# Designing a minibinder for an HTH arsR-type domain-containing protein

The target is an HTH arsR-type domain-containing protein.

Target sequence: MQVPLYQAKAEFFRMLGHPVRIRVLELLQHGPVPVRDLLDDIAIEPSSLSQQLAVLRRSGIVVSLREGSTVRYALAGGDVADLLRAARRILTELLAGQSELLAELRQADASAEGRVAGQASRPVEDRAAGPAGGPGAAAVVAGEPAPEAAARP

Starting binder: MSRKEKEELAAKLLYGIFLLGREINGVMDEIDELKEILKKLKKEDDGGENKEDKKKVKRKISKLRKILDRLNKAADKVVDKREEVIDELNQ

A model of the two together, with the target as the first chain:
């Protein structure tokens, strides 16, 4: 009946393991960011960013903040930022003899700090917050007691 | 439900959100691949052959977007249920 914690951790990391989502989280490390600034850095279609933000928001690791006509996203707490910093330190040490890759990691961090500070942006739609959907989420996914995440060939 | 049972349900719902997120990711990745194909076809437009190929790719994208919409709605329902359970735990 219970989901083993290591399986939940695996799915959590799989959810984070998308380049756009990692970049969004990096941009949010320094405080709330308007959706338009996220779009300027990531350079994907607004609808694609909205879907990525919805995945992150549903997982509970980002929140949306409405300020008038502007929507900003922020990390829900500091733990995700700590996780990202730990991952960067690990990758930096693993790549220490590969200076080209190390320079790319440092460039990505510098761009996140610079672009958040002053980028012009375009409006982006948040996920449509329909009414609280169906009340009965009893059809939950709880039917997978032994997840076969690797069952696909 | 006891507090322990509510905590277990909230954990199961969170795991379900992650699994639906994986399905959503797969569909989004497939749409992105098709968009790259369509972009290439537009640049290499040699007439009739590319016109029909572009139409086929656009139809595939449209079908996948409908699937994505259904997955998003299912995920929203699971999130709503989990929020209800969390609210009950915080009373």
């Amino acid at each position: 009946m219970q989901v083993p914690l290591y399986q939940a951790k695996a799915e959590f990391f799989r959810m984070l393991g998308h380049p756009v989502r990692i970049r969004v989280l990096e941009l949010l490390q320094h405080g709330p960011v308007p959706v338009r600034d996220l779009l300027d850095d990531i350079a994907i279609e607004p609808s694609s960013l909205s879907q990525q933000l919805a995945v992150l928001r549903r997982s509970g690791i980002v929140v949306s903040l409405r300020e008038g006509s502007t929507v900003r996203y922020a990390l829900a707490g500091g733990d995700v930022a700590d996780l990202l910093r730990a991952a960067r330190r690990i990758l930096t040490e693993l790549l220490a003899g590969q200076s080209e890759l190390l320079a790319e990691l440092r460039q990505a961090d510098a761009s996140a700090e610079g672009r958040v500070a002053g980028q012009a942006s375009r409006p982006v739609e948040d996920r449509a917050a329909g009414p609280a959907g169906g009340p009965g989420a009893a059809a939950v996914v709880a039917g997978e007691p032994a997840p076969e995440a690797a069952a696909r060939p | 439900m006891s507090r322990k049972e509510k905590e277990e349900l909230a954990a199961k719902l969170l795991y379900g959100i992650f699994l639906l997120g994986r399905e959503i990711n797969g569909v989004m990745d497939e749409i992105d691949e098709l968009k790259e194909i369509l972009k290439k076809l537009k640049k290499e437009d040699d007439g009739g052959e590319n016109k029909e190929d572009k139409k086929k790719v656009k139809r595939k994208i449209s079908k996948l977007r409908k699937i994505l919409d259904r997955l998003n709605k299912a995920a929203d329902k699971v999130v709503d249920k989990r929020e209800e359970v969390i609210d009950e735990l915080n009373q």

All structures and binding outcomes here are computed predictions, not measurements.

## The contacts around target Arg58 and Glu11

Q: The starting binder is our baseline, the design to beat. Its Asp76, on helix 2, forms a salt bridge with target Arg58. What does Asp76Gln do?

A: Predicted affinity falls, and no reliable binding arrangement emerges. Glutamine can hydrogen-bond but is neutral, so the charge opposite Arg58 probably matters.

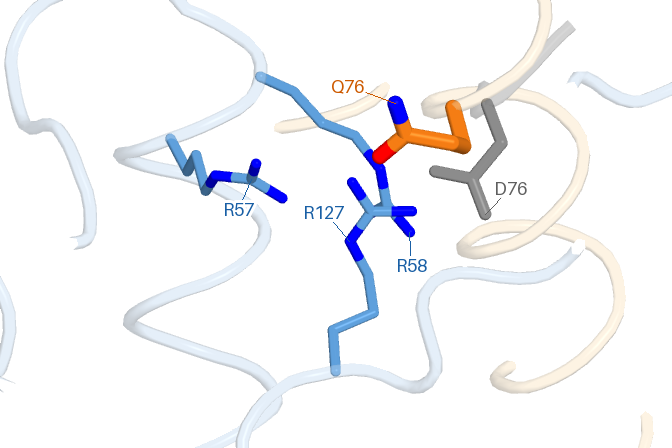
Asp76Gln near target Arg57 and Arg58, with the old side chain gray, the new one orange and target residues blue. Here and below, any dashes link polar atoms that lie close in one sampled model; the text counts only contacts that most of the models share.

Q: On binder helix 1, Tyr15 rests against target Val3, Gln7, Ala8 and Glu11. Binder Glu8 and Lys81 have no lasting contacts. How do Glu8Lys, Tyr15Leu and Lys81Glu fare together?

A: The mutant scores below the baseline, and its placement is uncertain. Leucine may cover less of the patch than tyrosine, though the charge reversals could also contribute.

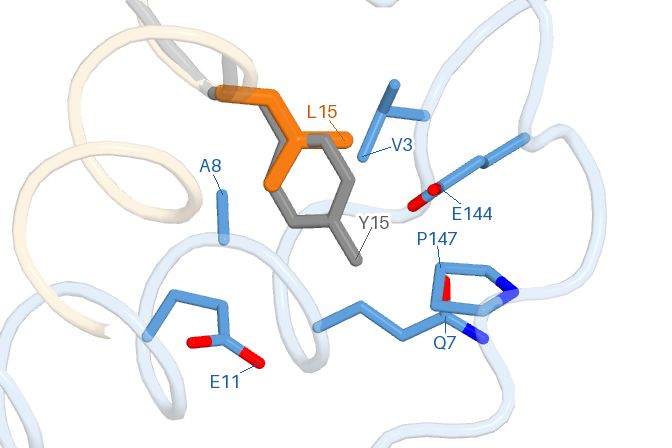
Tyr15Leu beside target Val3, Gln7, Ala8 and Glu11.

Q: Binder Asn72 hydrogen-bonds to target Gln51 and Arg58 and lies against that arginine. What about Asn72Trp?

A: It is predicted to bind worse, with no dependable pose. A bulky indole probably cannot reproduce the small amide's hydrogen bonds.

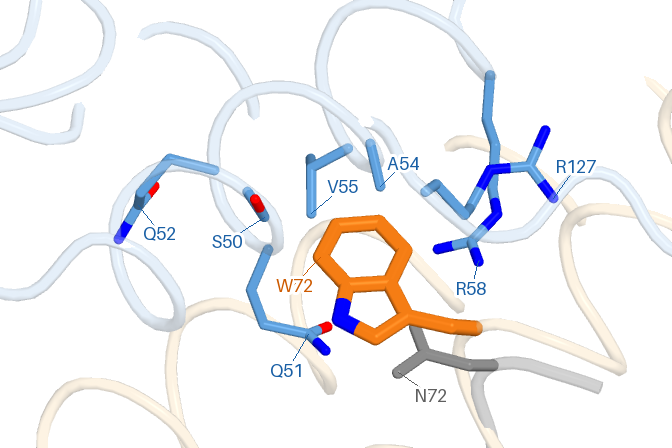
Asn72Trp among target Gln51, Ala54, Val55 and Arg58.

Q: Suppose we combine Glu8Trp, Tyr15Ile and Asp32Glu. Binder Glu8 has no steady partner, Tyr15 covers the patch around target Ala8, and binder Asp32 grazes target Ser48. What happens?

A: Predicted affinity falls, leaving the docking unresolved. Losing the tyrosine ring is again a plausible cause, but that swap is not isolated.

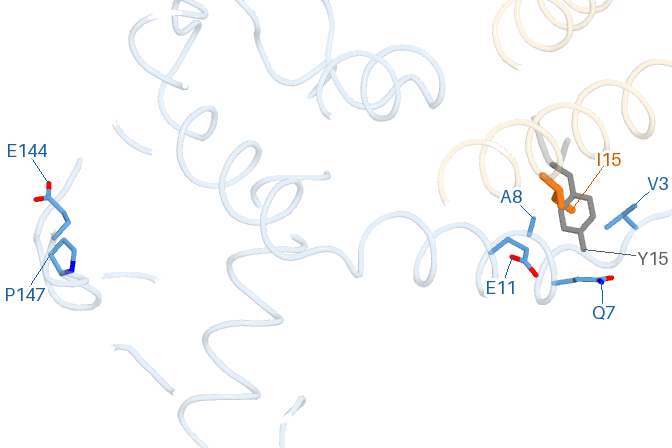
Tyr15Ile beside target Val3, Gln7, Ala8 and Glu11.

## Along binder helix 1

Q: Binder Leu13 makes no consistent contact with the target. Does Leu13Val matter?

A: This mutant scores below the baseline and cannot be placed reliably. The contacts do not explain why, although valine is generally less suited to helices than leucine.

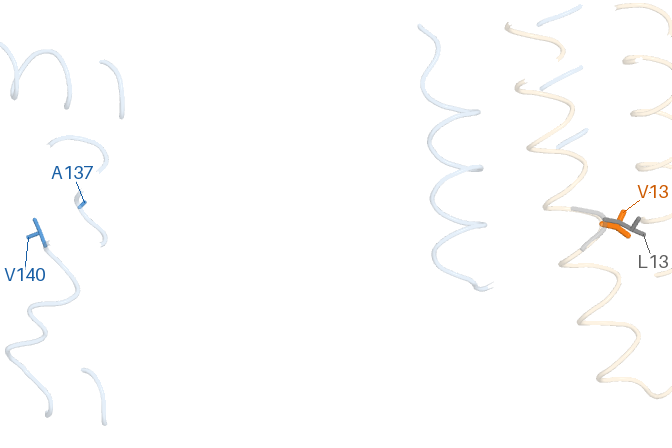
Leu13Val with target Ala137 and Val140.

Q: Binder Gly21 also lacks a steady partner. What follows from Gly21Gln?

A: Predicted affinity rises, and this mutant becomes the baseline. The binder shifts, and its Gln21 fits against target Val55 and Arg58, hydrogen-bonding to Arg58, Ser59 and the Val55 backbone. Glutamine likely fills empty space with a useful polar group, and may also steady the helix.

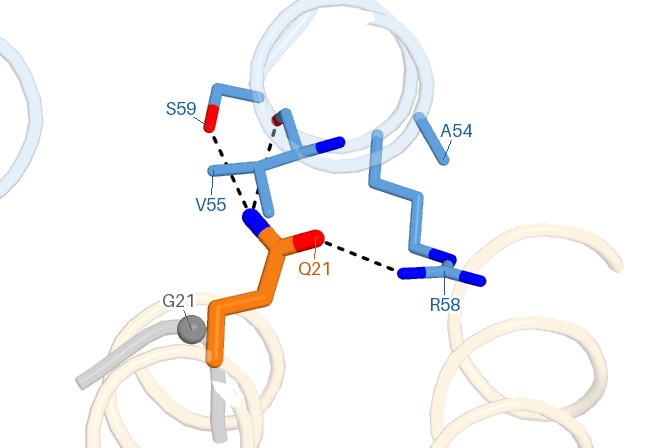
Gly21Gln facing target Ala54, Val55, Arg58 and Ser59.

Q: Binder Arg22 forms a salt bridge with target Glu11 while lying against the like-charged target Arg14. Binder Ile24 brushes target Gln51 and Arg58, and binder Tyr15 covers its usual patch. What do Tyr15Ile, Arg22Trp and Ile24Gln do?

A: The mutant is predicted to bind far worse, without a trustworthy arrangement. Losing both the tyrosine and the salt bridge may outweigh any relief from charge repulsion.

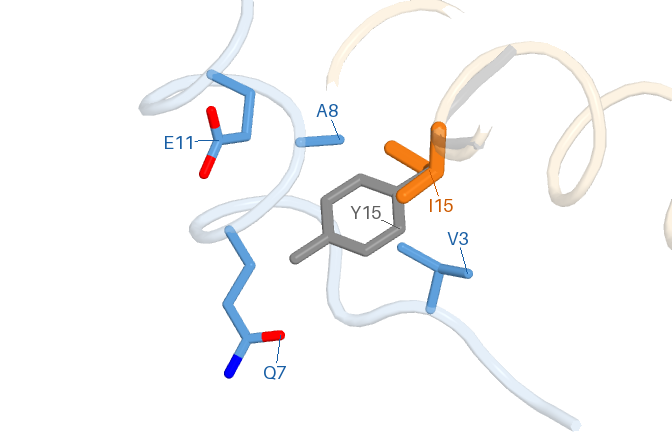
Tyr15Ile with target Val3, Gln7, Ala8 and Glu11.

Q: Binder Tyr15, Phe18 and Leu19 all touch target Glu11, and Phe18 also meets target Phe12 and Ser59. How about Tyr15Ile, Phe18Glu and Leu19Asn?

A: Predicted affinity falls steeply, and the pose is uncertain. The swaps remove nonpolar surface and may put a negative charge beside target Glu11, either of which could hurt.

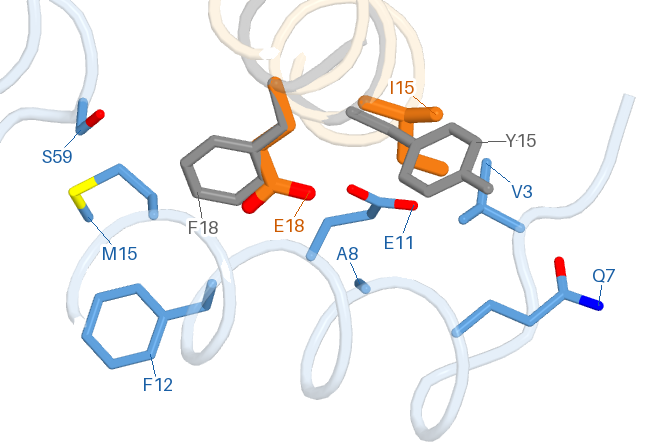
Tyr15Ile and Phe18Glu near target Ala8, Glu11, Phe12 and Ser59.

## Across both binder helices

Q: Binder Leu19 leans on target Glu11, binder Ile24 skims target Gln51 and Arg58, and binder Val79 meets that same arginine. Where do Leu19Val, Ile24Met and Val79Ile leave us?

A: The mutant scores far below the baseline, with no convincing placement. All three positions stay hydrophobic, so shape or helix preference may matter, but no single swap can be blamed.

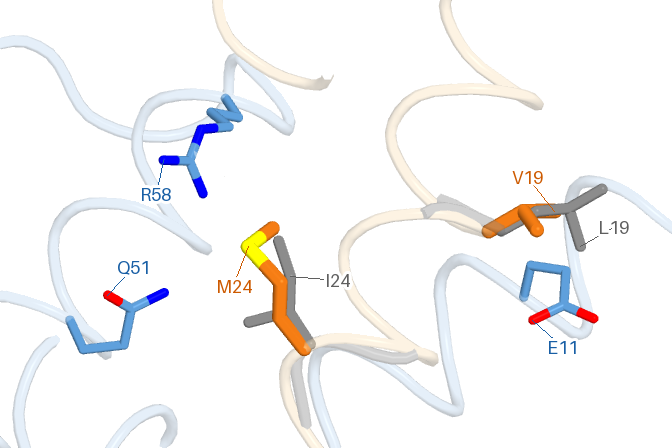
Ile24Met and Leu19Val with target Glu11, Gln51 and Arg58.

Q: Binder Glu23, Ala74 and Glu84 have no persistent target contacts. What would you expect from Glu23Pro, Ala74Lys and Glu84Ala?

A: This mutant is predicted to bind better, and all three swaps join the baseline. None gains a steady contact itself, but the pose shifts: binder Met28, Lys35 and Leu68 gain packing against target Gln52, Glu45 and Gln51, respectively. The effect seems indirect and its source is unclear, especially since proline usually disrupts helices.

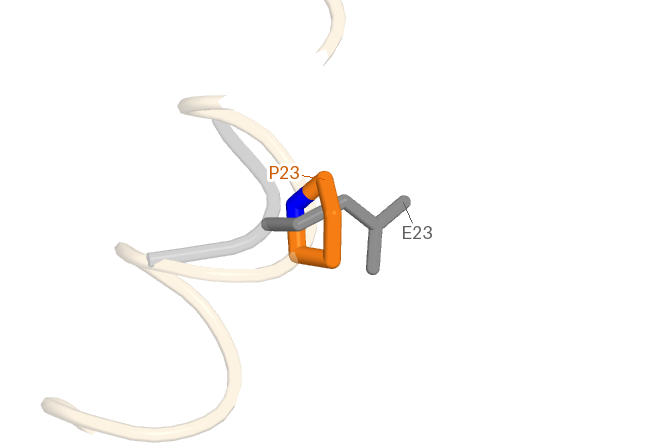
Glu23Pro, with no target residue near enough to be drawn.

Q: Binder Phe18 touches target Glu11, Phe12 and Ser59, while binder Asp76 and Val79 engage target Arg58 through charge and packing. What comes of Phe18Gln, Asp76Gln and Val79Gln?

A: Predicted affinity falls sharply, and no clear binding mode appears. Asp76Gln was unfavorable alone, and replacing two nonpolar side chains with amides may add to the cost.

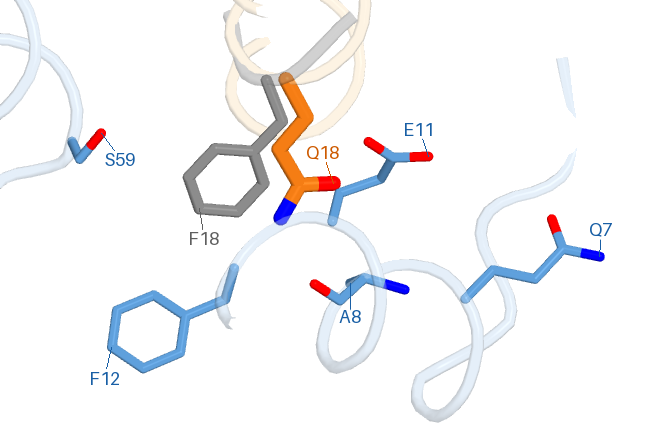
Phe18Gln near target Glu11, Phe12 and Ser59.

## The polar surface near target Ser48 and Arg21

Q: Binder Met28 lies against target Gln51, Gln52 and Val55. Binder Lys35 touches target Glu45, forms a salt bridge with it and hydrogen-bonds to target Ser48. Asp46, in a binder loop, has no regular partner. How do Met28Gln, Lys35Phe and Asp46Gly fare?

A: The mutant scores far above the baseline and replaces it. In a shifted pose, binder Gln28 hydrogen-bonds to target Ser48 and touches Gln51, while binder Phe35 rests on target Glu45. Binder Arg65 also gains a hydrogen bond to target Ser47. An amide may suit this polar surface, and glycine may let the loop adjust, but the credit cannot be divided.

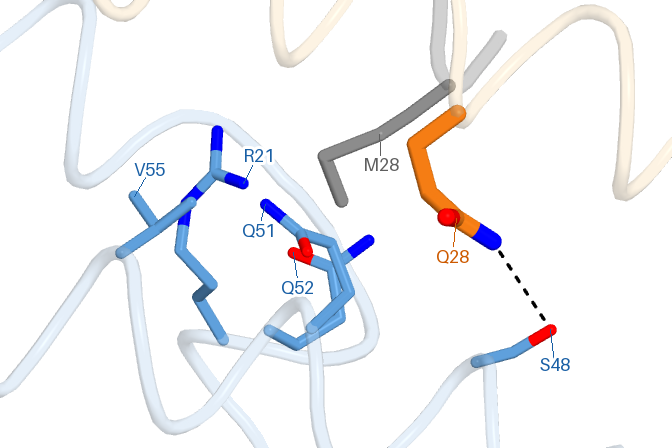
Met28Gln among target Ser48, Gln51, Gln52 and Val55.

Q: Binder Lys12 touches target Met1 and hydrogen-bonds to its backbone, binder Asn25 hydrogen-bonds to target Arg21, and binder Lys39 has no stable contact. What about Lys12Ala, Asn25Asp and Lys39Arg?

A: Predicted affinity is about unchanged, so the baseline stays. Binder Asp25 forms salt bridges with target Arg14 and Arg21, and a backbone hydrogen bond links binder Phe18 to Arg14. However, binder Ala12 only grazes target Val3, and binder Gln21 loses its hydrogen bonds to target Val55 and Arg58. Gains and losses plausibly cancel.

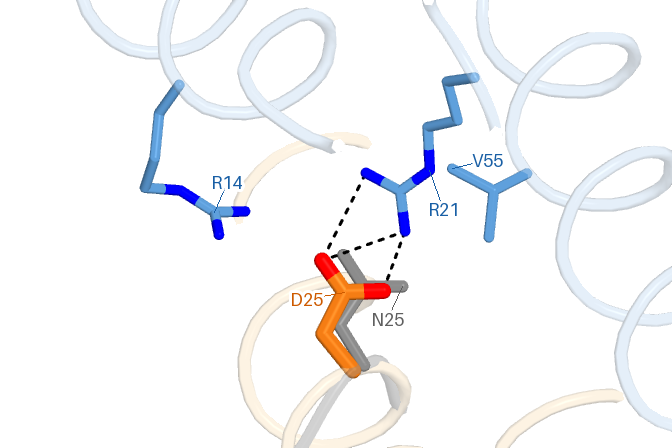
Asn25Asp with target Arg14, Arg21 and Val55.

## The patch at target Phe12

Q: Binder Phe18 sits against target Glu11, Phe12 and Ser59. What does Phe18Leu do alone?

A: It scores about level with the baseline and is not carried forward. Leucine keeps target Glu11 and Phe12 and trades Ser59 for Met15, suggesting that an aromatic ring is dispensable here.

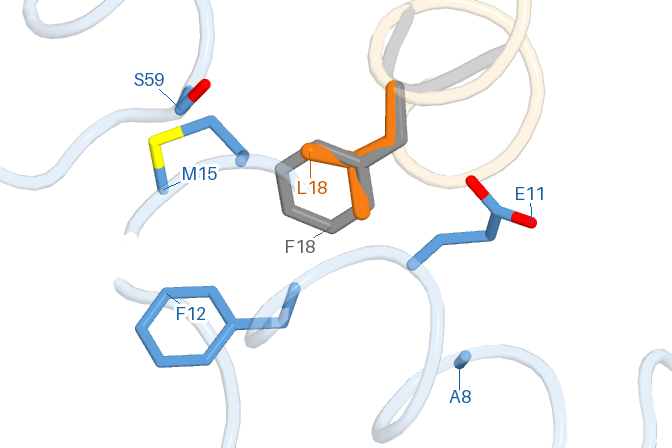
Phe18Leu beside target Glu11, Phe12, Met15 and Ser59.

Q: Starting from the same phenylalanine and the same contacts, what does Phe18Ile do?

A: The mutant is predicted to bind worse, so Phe18 stays. Isoleucine retains only target Glu11. It branches closer to the backbone than leucine, which probably limits its reach toward target Phe12.

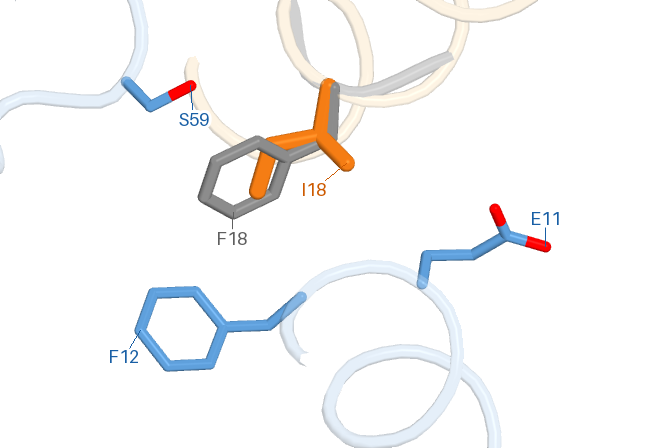
Phe18Ile beside target Glu11, Phe12 and Ser59.

## The whole interface

The best design carries Gly21Gln, Glu23Pro, Met28Gln, Lys35Phe, Asp46Gly, Ala74Lys and Glu84Ala. It is predicted to bind far better than the start, with a confidently modelled interface.

Final binder: MSRKEKEELAAKLLYGIFLLQRPINGVQDEIDELFEILKKLKKEDGGGENKEDKKKVKRKISKLRKILDRLNKKADKVVDKREAVIDELNQ

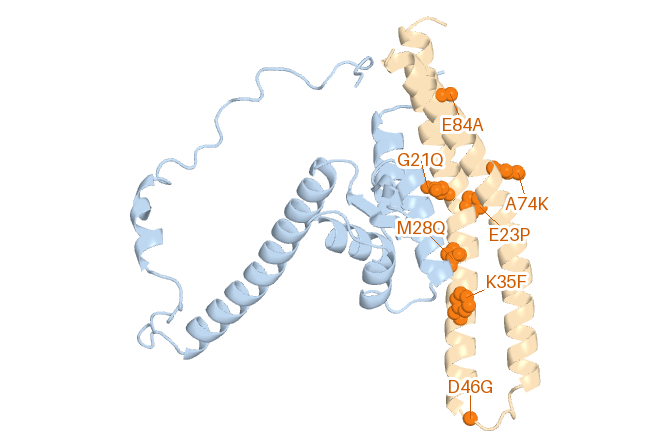
The final complex, with the target pale blue, the binder pale orange and side chains that differ from the start as orange spheres.

The predictions favor a binder that surrounds target Arg58, with amides at binder positions 21 and 72, a negative charge at 76, and nonpolar support from Ile17, Ala75 and Val79. Around target Glu11 and Phe12, they favor phenylalanine or leucine at binder position 18. Keeping binder Tyr15, Leu19 and Arg22 also looks useful, though that evidence comes from combined swaps.

Toward target Glu45, Ser47 and Ser48, the favored arrangement uses binder Gln28, Asp32 and Arg65 for hydrogen bonds and Phe35 for packing. The predictions argue against neutralizing binder Asp76, or placing tryptophan at 72, isoleucine at 18 or valine at 13. They also disfavor combinations that make the binder's nonpolar contacts at 18, 19 and 79 polar.